Binder design against a nuclear transport factor 2 family protein

The target, a nuclear transport factor 2 family protein from Microbacteriaceae: MSTELHDLTARLAITSLLARIAHLADDGEVAEYLACFTADASWELKNGRGLDLAPQVRRGYDELAAGVHERRASGMQGPGSHTMHDISSIDIRVDGDTARATSYFRYYRSTDATPELVTMGRYDDEFTKTVDGWRMRRRVIRRD

The starting minibinder: DELKKKLKQVQKAKEEGEDDMILLNYSFMYSMDYLREQGLDVSKIDYKKAFEIVKDYYNNPDDNLVEKLKKLLQ

Here is the predicted structure of the unmutated complex.
């Protein structure tokens, strides 16, 4: 496969993966959401807006799973939560079987009524191509 | 102790008008991290009941948070 065709294919797969992660967070099954990540993936929520709150970090499958369950128990995502993660301004850089993306997100709640824009921020994401396709290996979240 | 320090920072952010749902999630994750740091396996915890314990603490802080969470794991 040519470098140009590989790069194009990777960009399409990563764009679809980003959309899939957002949909699965708000409406999907935990196992399907976690399948979007590598087993060694990390997820980090950085402290933003000058608040003195320690960052939240999850590393590896078990900690990622715990983070999903914690967010769902608090109503921040999951089926029936009426939340929406809207991803935009996606800037992808592919380097062989690894890639990076930066993007904006808008997070809404009460989408079944008068929607509320809860927060906005940025994703800094890393990906790797596995035998089963592209997976997210690292996500860093910065709330504005 | 580190959990108490982090939860005090959450209470400060609450007083400054930060969103309750976001702050409850911080409180919950900090509490679960603390239990893991104590060597406890929280992977099978009843997350809904654990969250209600954390929410009660968030709304009316006391000294029983960790005790209540540990009981839930038994």
């Amino acid at each position: 496969m040519s470098t140009e065709l590989h790069d194009l294919t990777a960009r399409l797969a990563i764009t679809s993966l980003l959309a899939r992660i957002a949909h699965l967070a708000d409406d999907g099954e935990v196992a399907e959401y976690l399948a979007c990540f590598t087993a060694d993936a990390s997820w980090e929520l950085k402290n933003g807006r000058g608040l003195d709150l320690a960052p939240q970090v999850r590393r590896g499958y078990d900690e990622l799973a715990a983070g999903v369950h914690e967010r769902r128990a608090s109503g921040m995502q999951g089926p029936g939560s009426h939340t929406m993660h809207d991803i935009s301004s996606i800037d992808i850089r592919v380097d062989g079987d690894t890639a990076r993306a930066t993007s904006y997100f808008r997070y809404y709640r009460s989408t079944d009524a008068t929607p509320e824009l809860v927060t906005m921020g940025r994703y800094d994401d890393e990906f790797t191509k596995t035998v089963d396709g592209w997976r997210m290996r690292r996500r860093v979240i910065r709330r504005d | 102790d580190e959990l108490k320090k982090k939860l005090k920072q959450v209470q400060k952010a609450k007083e400054e008008g930060e969103d309750d749902m976001i702050l409850l999630n911080y409180s919950f994750m900090y509490s679960m991290d603390y239990l893991r740091e104590q060597g406890l396996d929280v992977s099978k915890i009843d997350y809904k009941k654990a969250f209600e314990i954390v929410k009660d603490y968030y709304n009316n802080p006391d000294d029983n948070l960790v005790e209540k969470l540990k009981k839930l794991l038994q």

Every structure here, and every verdict on whether binding rises, falls or holds, comes from computation rather than measurement.

Round 1. Problem: In a binder loop, E18 rests against target L51, while D19 forms a salt bridge with target R109 and lies near the like-charged E116. Might the E18->R, D19->R variant be expected to bind more poorly? Solution: Yes, far poorer binding is expected, and the starting design remains the baseline. No reliable pose emerges, so the new contacts are unknown. Turning the loop positive beside target R109 plausibly replaces attraction with repulsion.

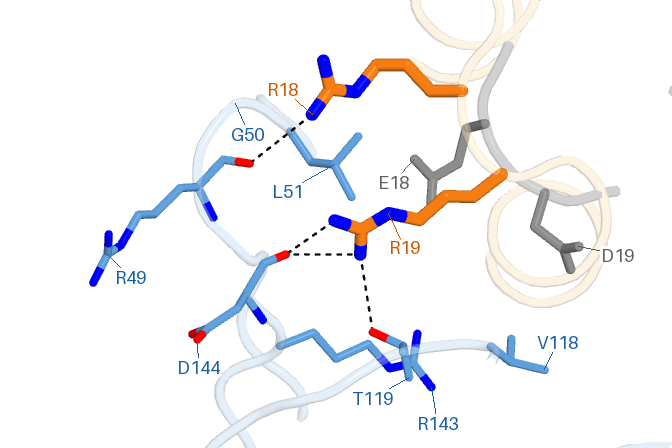
E18->R and D19->R near target R49, L51 and R143, with old side chains gray, new ones orange and target residues blue. The close-ups each come from a single predicted structure, whose polar contacts are dashed; only those that persist from model to model count as bonds in the text.

Round 2. Problem: On binder helix 2, Y26 lies against target L45, L53 and Q56, while S31 makes no lasting contact. Do Y26->Q and S31->T improve predicted binding, or are they a liability? Solution: They improve it, and both enter the baseline. Q26 only brushes those residues and target N47, A54 and R143; T31 stays clear, and binder I22 gains target T119. A slimmer polar side chain may suit this partly polar site, though neither substitution is tested alone.

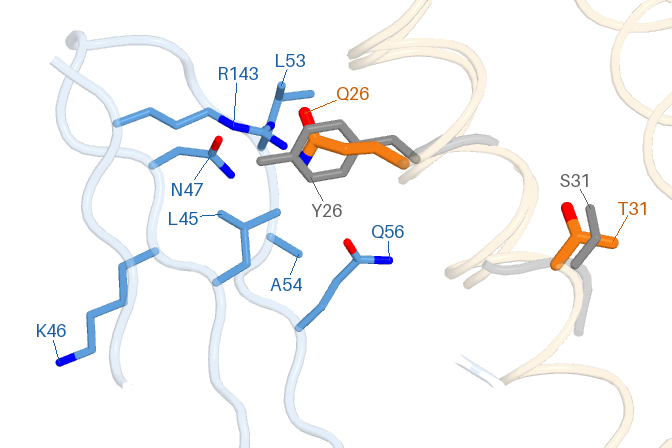
Y26->Q and S31->T, with target L45, N47, L53 and Q56.

Round 3. Problem: Binder E18 touches target L51, and F51, on binder helix 3, covers target A73 and S74. Summarise the predicted binding consequence of E18->D with F51->K. Solution: Greatly reduced binding; the baseline stands. D18 keeps L51 and forms salt bridges with target R49 and R143, but K51 reaches only S74. Losing the ring over A73 may cost more than the new charge pairs return.

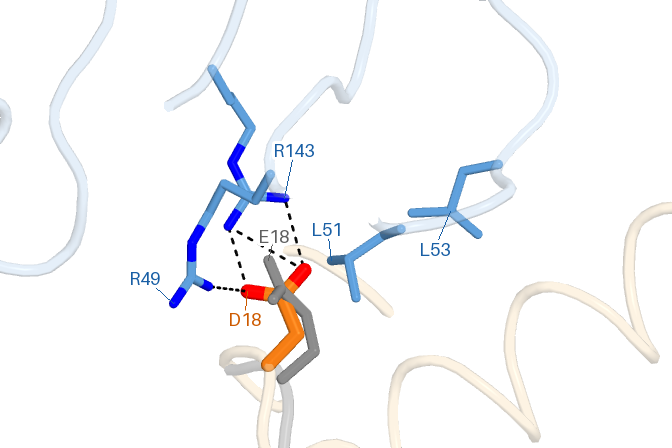
E18->D beside target R49, L51 and R143.

Round 4. Problem: On binder helix 2, I22 nestles against target V118 and T119, and Q26 loosely meets the region around target N47 and Q56. Would I22->R with Q26->S be considered affinity-maturing in the model? Solution: No, predicted affinity erodes sharply, and both are dropped. S26 hydrogen-bonds to Q56, while R22 leaves its old partners for target M76 and R143. Lost hydrophobic packing and a positive charge beside R143 are likely costs.

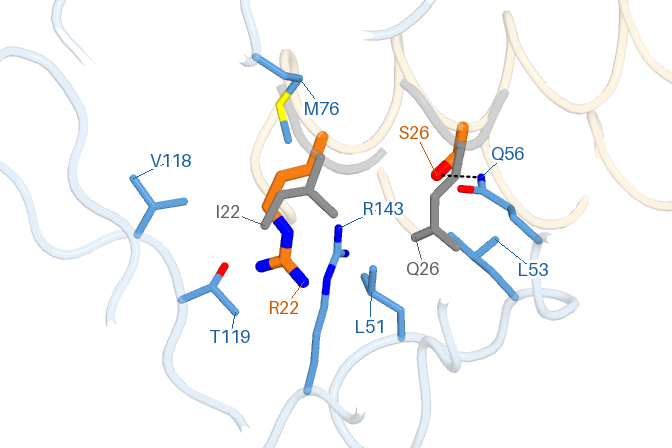
I22->R and Q26->S among target Q56, M76, V118 and R143.

Round 5. Problem: Binder M21, on helix 2, contacts target M76, Y107 and R109, and Q26 has only its glancing contacts. Claim: the M21->W, Q26->N variant is predicted to bind better than the baseline. Agree or disagree? Solution: Disagree; it is predicted to bind worse and is set aside. W21 gives up Y107, adds target G75 and V118, and hydrogen-bonds to the target's S74 backbone. N26 bonds to target N47, R143 and Q56. Binder N25 loses its bond to S74, perhaps displaced by the bulky indole, so new hydrogen bonds need not mean a net gain.

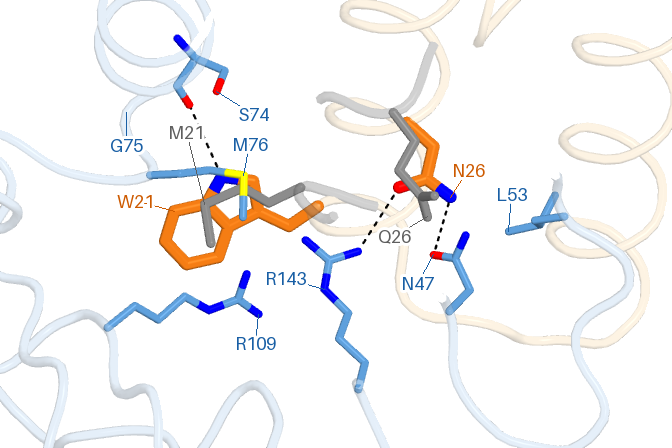
M21->W and Q26->N with target N47, S74, M76, R109 and R143.

Round 6. Problem: Binder E18 leans on target L51, and binder F51 on target A73 and S74. Might the E18->D, F51->W variant be expected to bind more poorly? Solution: Yes, much poorer binding is expected, so the baseline holds. D18 trades L51 for a salt bridge with target R143. W51 keeps both partners, but binder N25 loses its bond to S74 and M21 loses target Y107. Tryptophan may be too large, although E18->D, shared with round 3, could explain both results.

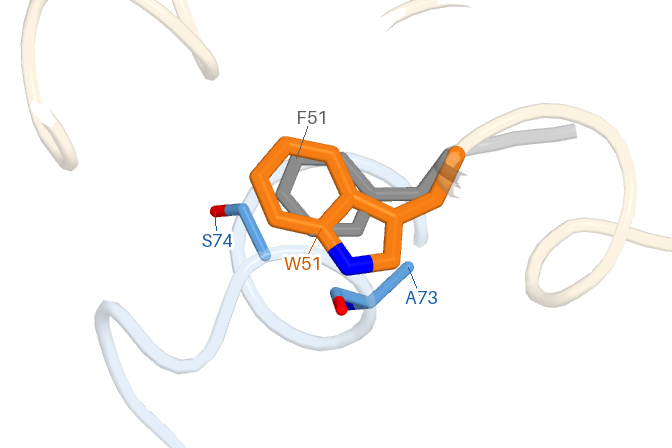
F51->W over target A73 and S74.

Round 7. Problem: Binder Q26 skims target L45, N47, L53 and their neighbours, while Y47, on binder helix 3, sits against target H69 and E70. Do Q26->Y and Y47->F improve predicted binding, or are they a liability? Solution: They are a liability, and neither is kept. Y26 returns to L45 and L53, F47 retains both partners, and binder N25 loses its bond to target S74. Together with round 2, this suggests that glutamine suits position 26 better than tyrosine, though the missing hydroxyl at 47 may also count.

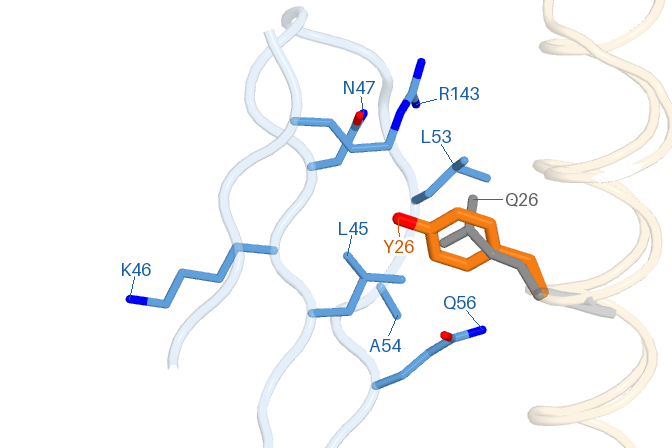
Q26->Y near target L45, N47, L53 and Q56.

Round 8. Problem: Binder D19 pairs with target R109, I22 touches target V118 and T119, and D33, on helix 2, pairs with target R58. Summarise the predicted consequence of D19->F, I22->L and D33->W. Solution: Severely reduced binding, leaving the baseline unchanged. F19 finds no stable partner, W33 only grazes target Q56, and L22 keeps the old contacts while adding target M76. The aromatic rings give up salt bridges for almost no packing, a plausible cause of the drop.

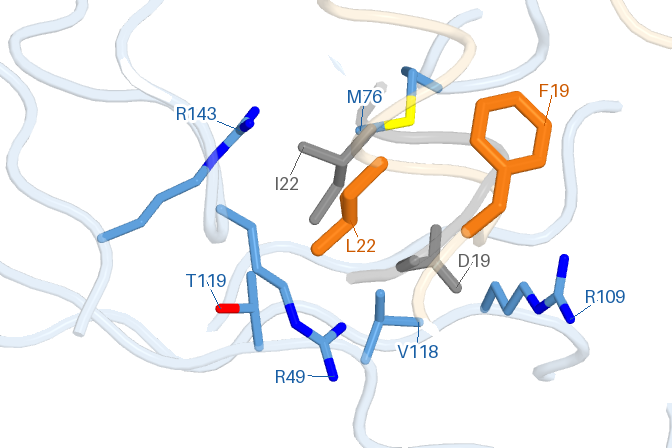
I22->L and D19->F with target M76, R109, V118 and T119.

Round 9. Problem: Binder Y30, on helix 2, lies against target A54 and Q56 and hydrogen-bonds to the A54 backbone. Binder D33 pairs with target R58, and Y47 covers target H69 and E70. Would Y30->D, D33->Y and Y47->H be expected to mature affinity? Solution: No, predicted affinity falls steeply, and all are discarded. D30 bonds to Q56 but leaves A54, Y33 merely brushes target V57, and H47 holds only H69. Shrinking the two tyrosines probably removes useful contact surface.

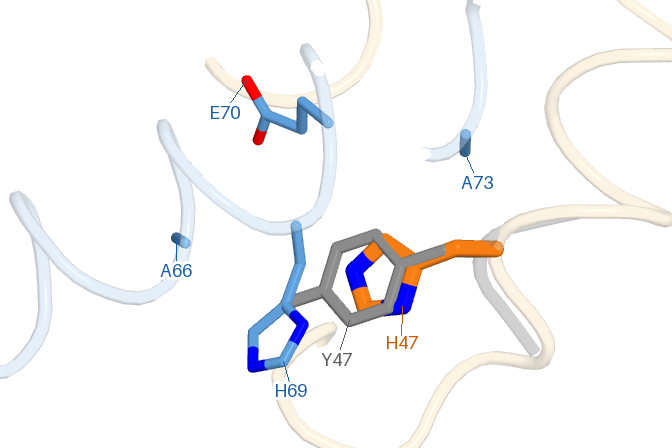
Y47->H beside target H69 and E70.

Round 10. Problem: On binder helix 1, K6 touches target A54 and Q11 has no regular partner; on helix 2, D33 forms its salt bridge with target R58. Claim: the K6->N, Q11->M, D33->S variant is predicted to beat the baseline. Agree or disagree? Solution: Agree, it should bind better, and it becomes the baseline. N6 hardly reaches A54, and M11 and S33 stay off the target. However, binder Q26 gains hydrogen bonds to target N47 and the A54 backbone, and N25 switches its bond from target S74 to Q56. Helix 2 may seat better, and the R58 salt bridge appears dispensable.

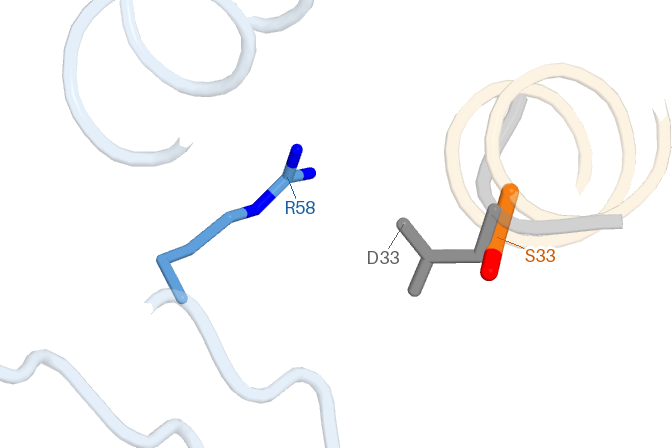
D33->S near target R58.

Round 11. Problem: Binder Q9, on helix 1, touches target D52, while N25, on helix 2, bonds to target Q56 and rests on M76. Might the Q9->S, N25->T variant be expected to bind more poorly? Solution: No; binding should be similar, and the baseline stays. S9 hydrogen-bonds to the D52 backbone. T25 keeps M76, touches target R71 and bonds to S74 instead of Q56. These exchanges of polar contacts seem to balance.

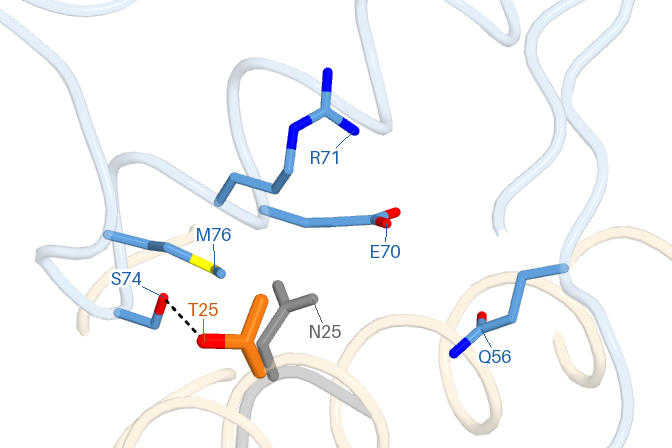
N25->T among target Q56, R71, S74 and M76.

Round 12. Problem: Binder M32, on helix 2, lies along target E70, and F51 covers target A73 and S74. Do M32->L and F51->Y improve predicted binding, or are they a liability? Solution: Neither; they are about neutral and are not adopted. Both new side chains keep the old partners, and binder N25 regains its bond to S74. Leucine preserves the nonpolar character and tyrosine the six-membered ring, which may be all these sites require.

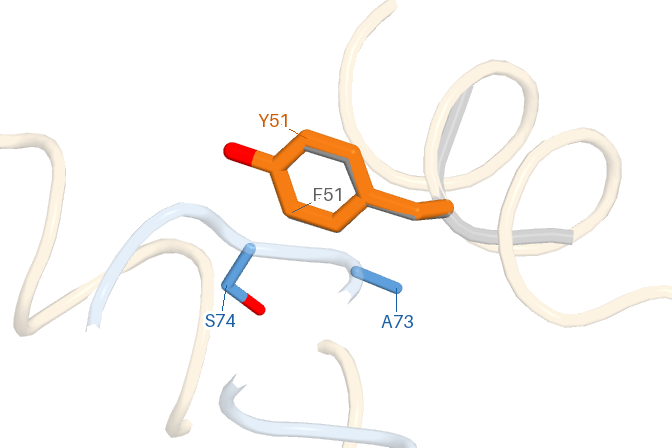
F51->Y against target A73 and S74.

Round 13. Problem: Binder Q9 touches target D52, and Q26 hydrogen-bonds to target N47, Q56 and the A54 backbone. Summarise the predicted consequence of Q9->S with Q26->L. Solution: Reduced binding, so the baseline is retained. S9 again bonds to the D52 backbone, while L26 makes only faint contact with target L45, N47, L53 and R143. Because Q9->S was tolerated in round 11, suspicion falls on leucine, whose side chain cannot hydrogen-bond.

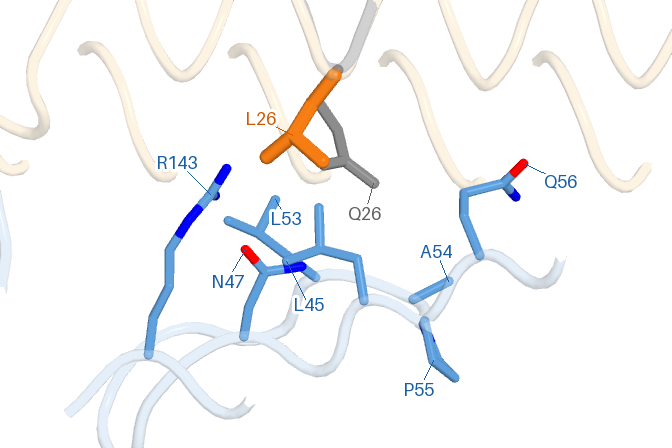
Q26->L near target N47, L53, A54 and Q56.

Round 14. Problem: Binder I22 now sits against target V118 and R143, and Q26 links target N47, A54 and Q56. Would I22->A with Q26->R count as affinity-maturing in the model? Solution: No, predicted affinity drops heavily, and both are rejected. The variant has no dependable pose from which to read contacts. Alanine would remove hydrophobic bulk, and arginine would bring a positive charge near target R143; either could be responsible.

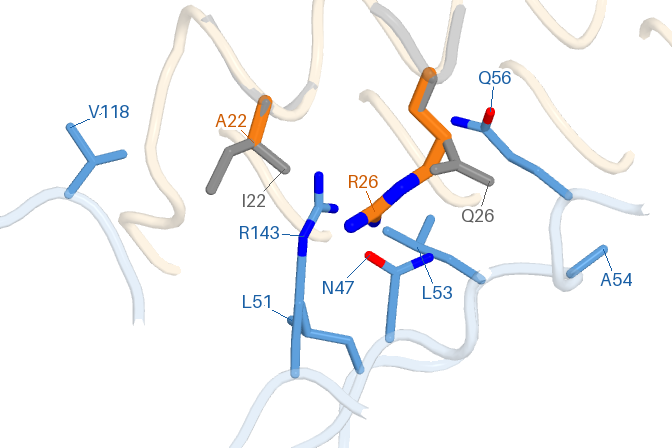
Q26->R and I22->A laid onto the baseline's pose, with target N47, Q56, V118 and R143.

Round 15. Problem: Binder I22 contacts target V118 and R143, and Y47 contacts target H69 and E70. Claim: the I22->Y, Y47->H variant is predicted to bind better than the baseline. Agree or disagree? Solution: Disagree; it should bind far worse, and the baseline stands. Y22 keeps R143 but swaps V118 for target L45 and M76, while H47 again misses E70. The ring may fit poorly at 22, but Y47->H also featured in round 9 and could carry the penalty.

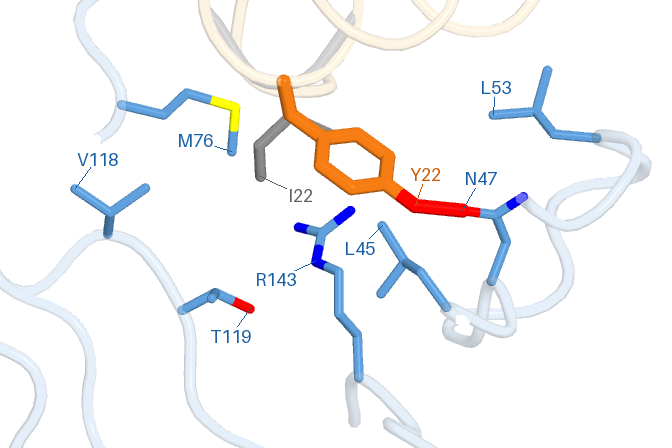
I22->Y among target L45, M76, V118 and R143.

Round 16. Problem: Binder E18 touches target L51, M21 touches target M76, Y107 and R109, and N25 bonds to target Q56 beside M76. Might the E18->Y, M21->L, N25->T variant be expected to bind more poorly? Solution: No; binding should be similar, and the baseline is unchanged. Y18 lies over target G50 and L51 and bonds to the G50 backbone, L21 keeps only R109, and T25 repeats its round 11 contacts. Gains in the loop may offset losses at 21, and position 18 seems not to need an acid.

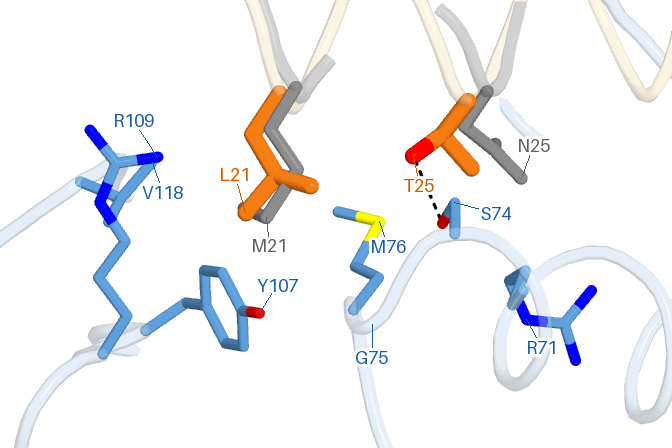
M21->L and N25->T with target R71, S74, M76 and R109.

Round 17. Problem: On binder helix 1, N6 and V10 just reach target A54 and L53 respectively, while on helix 3, F51 covers target A73 and S74. Do N6->K, V10->Y and F51->T improve predicted binding, or are they a liability? Solution: They are a major liability, and none is kept. K6 loses touch with the target, and T51 scarcely reaches its partners. Y10 meets L53 and bonds to target Q56, while binder N25 and Q26 lose their bonds to Q56. Competition for Q56 and the missing ring at 51 are both credible causes.

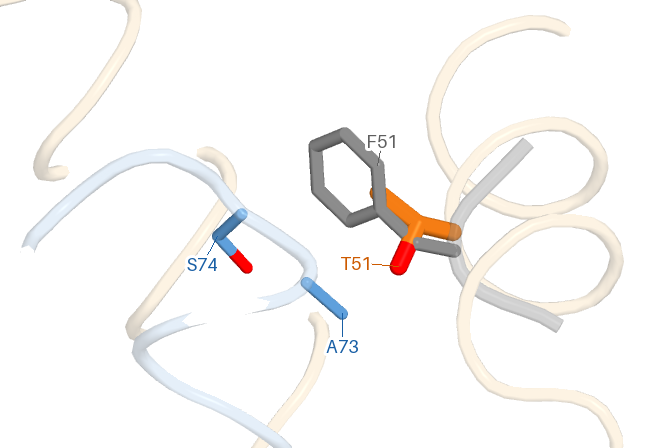
F51->T near target A73 and S74.

Round 18. Problem: Binder Q9 rests against target D52, and V42, in a binder loop, has no consistent target contact. Summarise the predicted consequence of Q9->R with V42->T. Solution: Enhanced binding, and both join the baseline. R9 keeps the contact with D52 and adds a salt bridge to it, T42 stays off the interface, and binder N25 gains a bond to target S74. The new charge pair is the likeliest reason, though it is not tested separately.

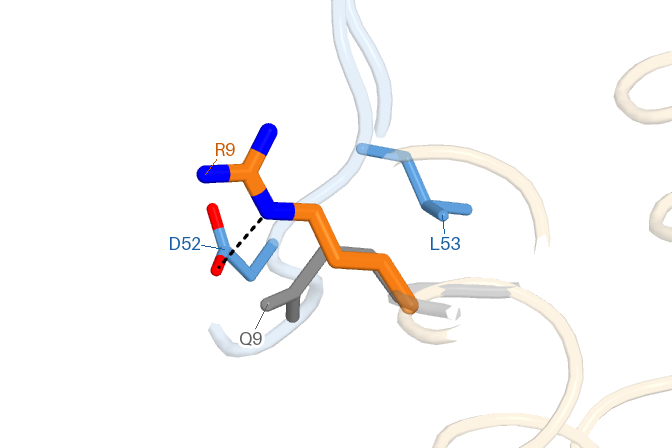
Q9->R beside target D52 and L53.

Round 19. Problem: Binder Y30 lies on target A54 and bonds to its backbone, and Y47 spans target H69 and E70. Would Y30->L with Y47->N be expected to mature affinity? Solution: No, predicted affinity erodes badly, and the baseline holds. L30 shifts to target Q56, N47 of the binder reaches only H69, and binder N25 and Q26 lose their bonds to Q56. As in round 9, removing both tyrosines seems to weaken the interface, with their separate shares unresolved.

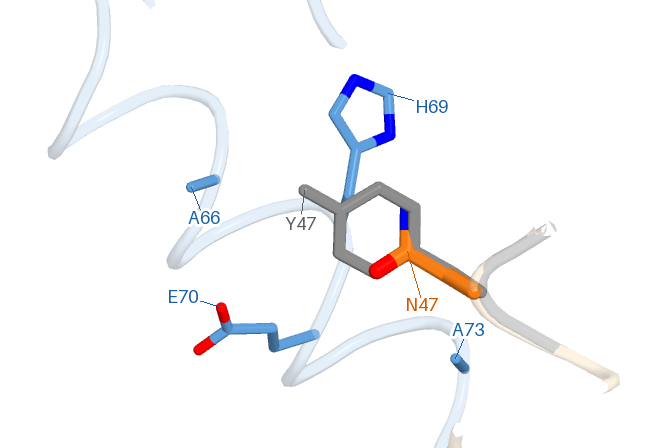
Y47->N near target H69 and E70.

The best design is the round 18 baseline, carrying K6->N, Q9->R, Q11->M, Y26->Q, S31->T, D33->S and V42->T. It has a confidently modelled interface and is predicted to bind far better than the start.

Its sequence: DELKKNLKRVMKAKEEGEDDMILLNQSFMYTMSYLREQGLDTSKIDYKKAFEIVKDYYNNPDDNLVEKLKKLLQ

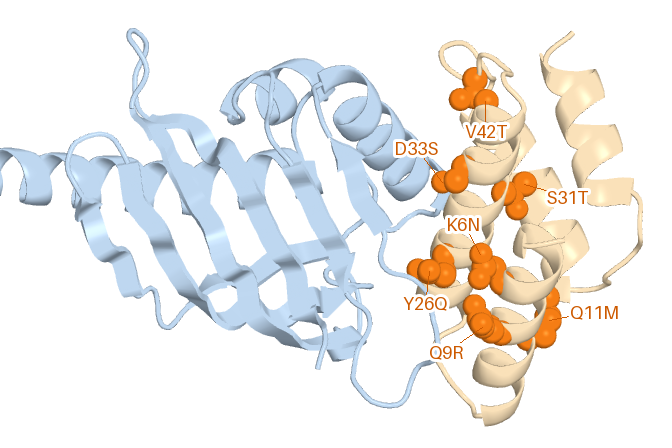
The final complex, with the target pale blue, the binder pale orange and side chains that differ from the start as orange spheres.

What does this target want from a binder? Substitutions always came in groups, so each preference is an inference. Along binder helix 2, the predictions favor glutamine at 26, bonding to target N47, Q56 and the A54 backbone, and a small polar residue, asparagine or threonine, at 25 near target S74. They favor isoleucine at 22 against target V118, methionine or leucine at 21 and 32, and tyrosine at 30 on target A54. Binder F28, M29 and R36 also meet the target, at E70 or Q56, but were never varied.

On helix 3, the predictions favor tyrosine at 47 across target H69 and E70, and phenylalanine or tyrosine at 51 over target A73 and S74. Elsewhere they favor complementary charge, with arginine at 9 for target D52 and aspartate at 19 for target R109, while position 33 can do without its acid. They argue against arginines facing target R109 or R143, aspartate at 18, tryptophan at 21, 33 or 51, nonpolar or bulky replacements at 26, and giving up the six-membered rings at 30, 47 and 51.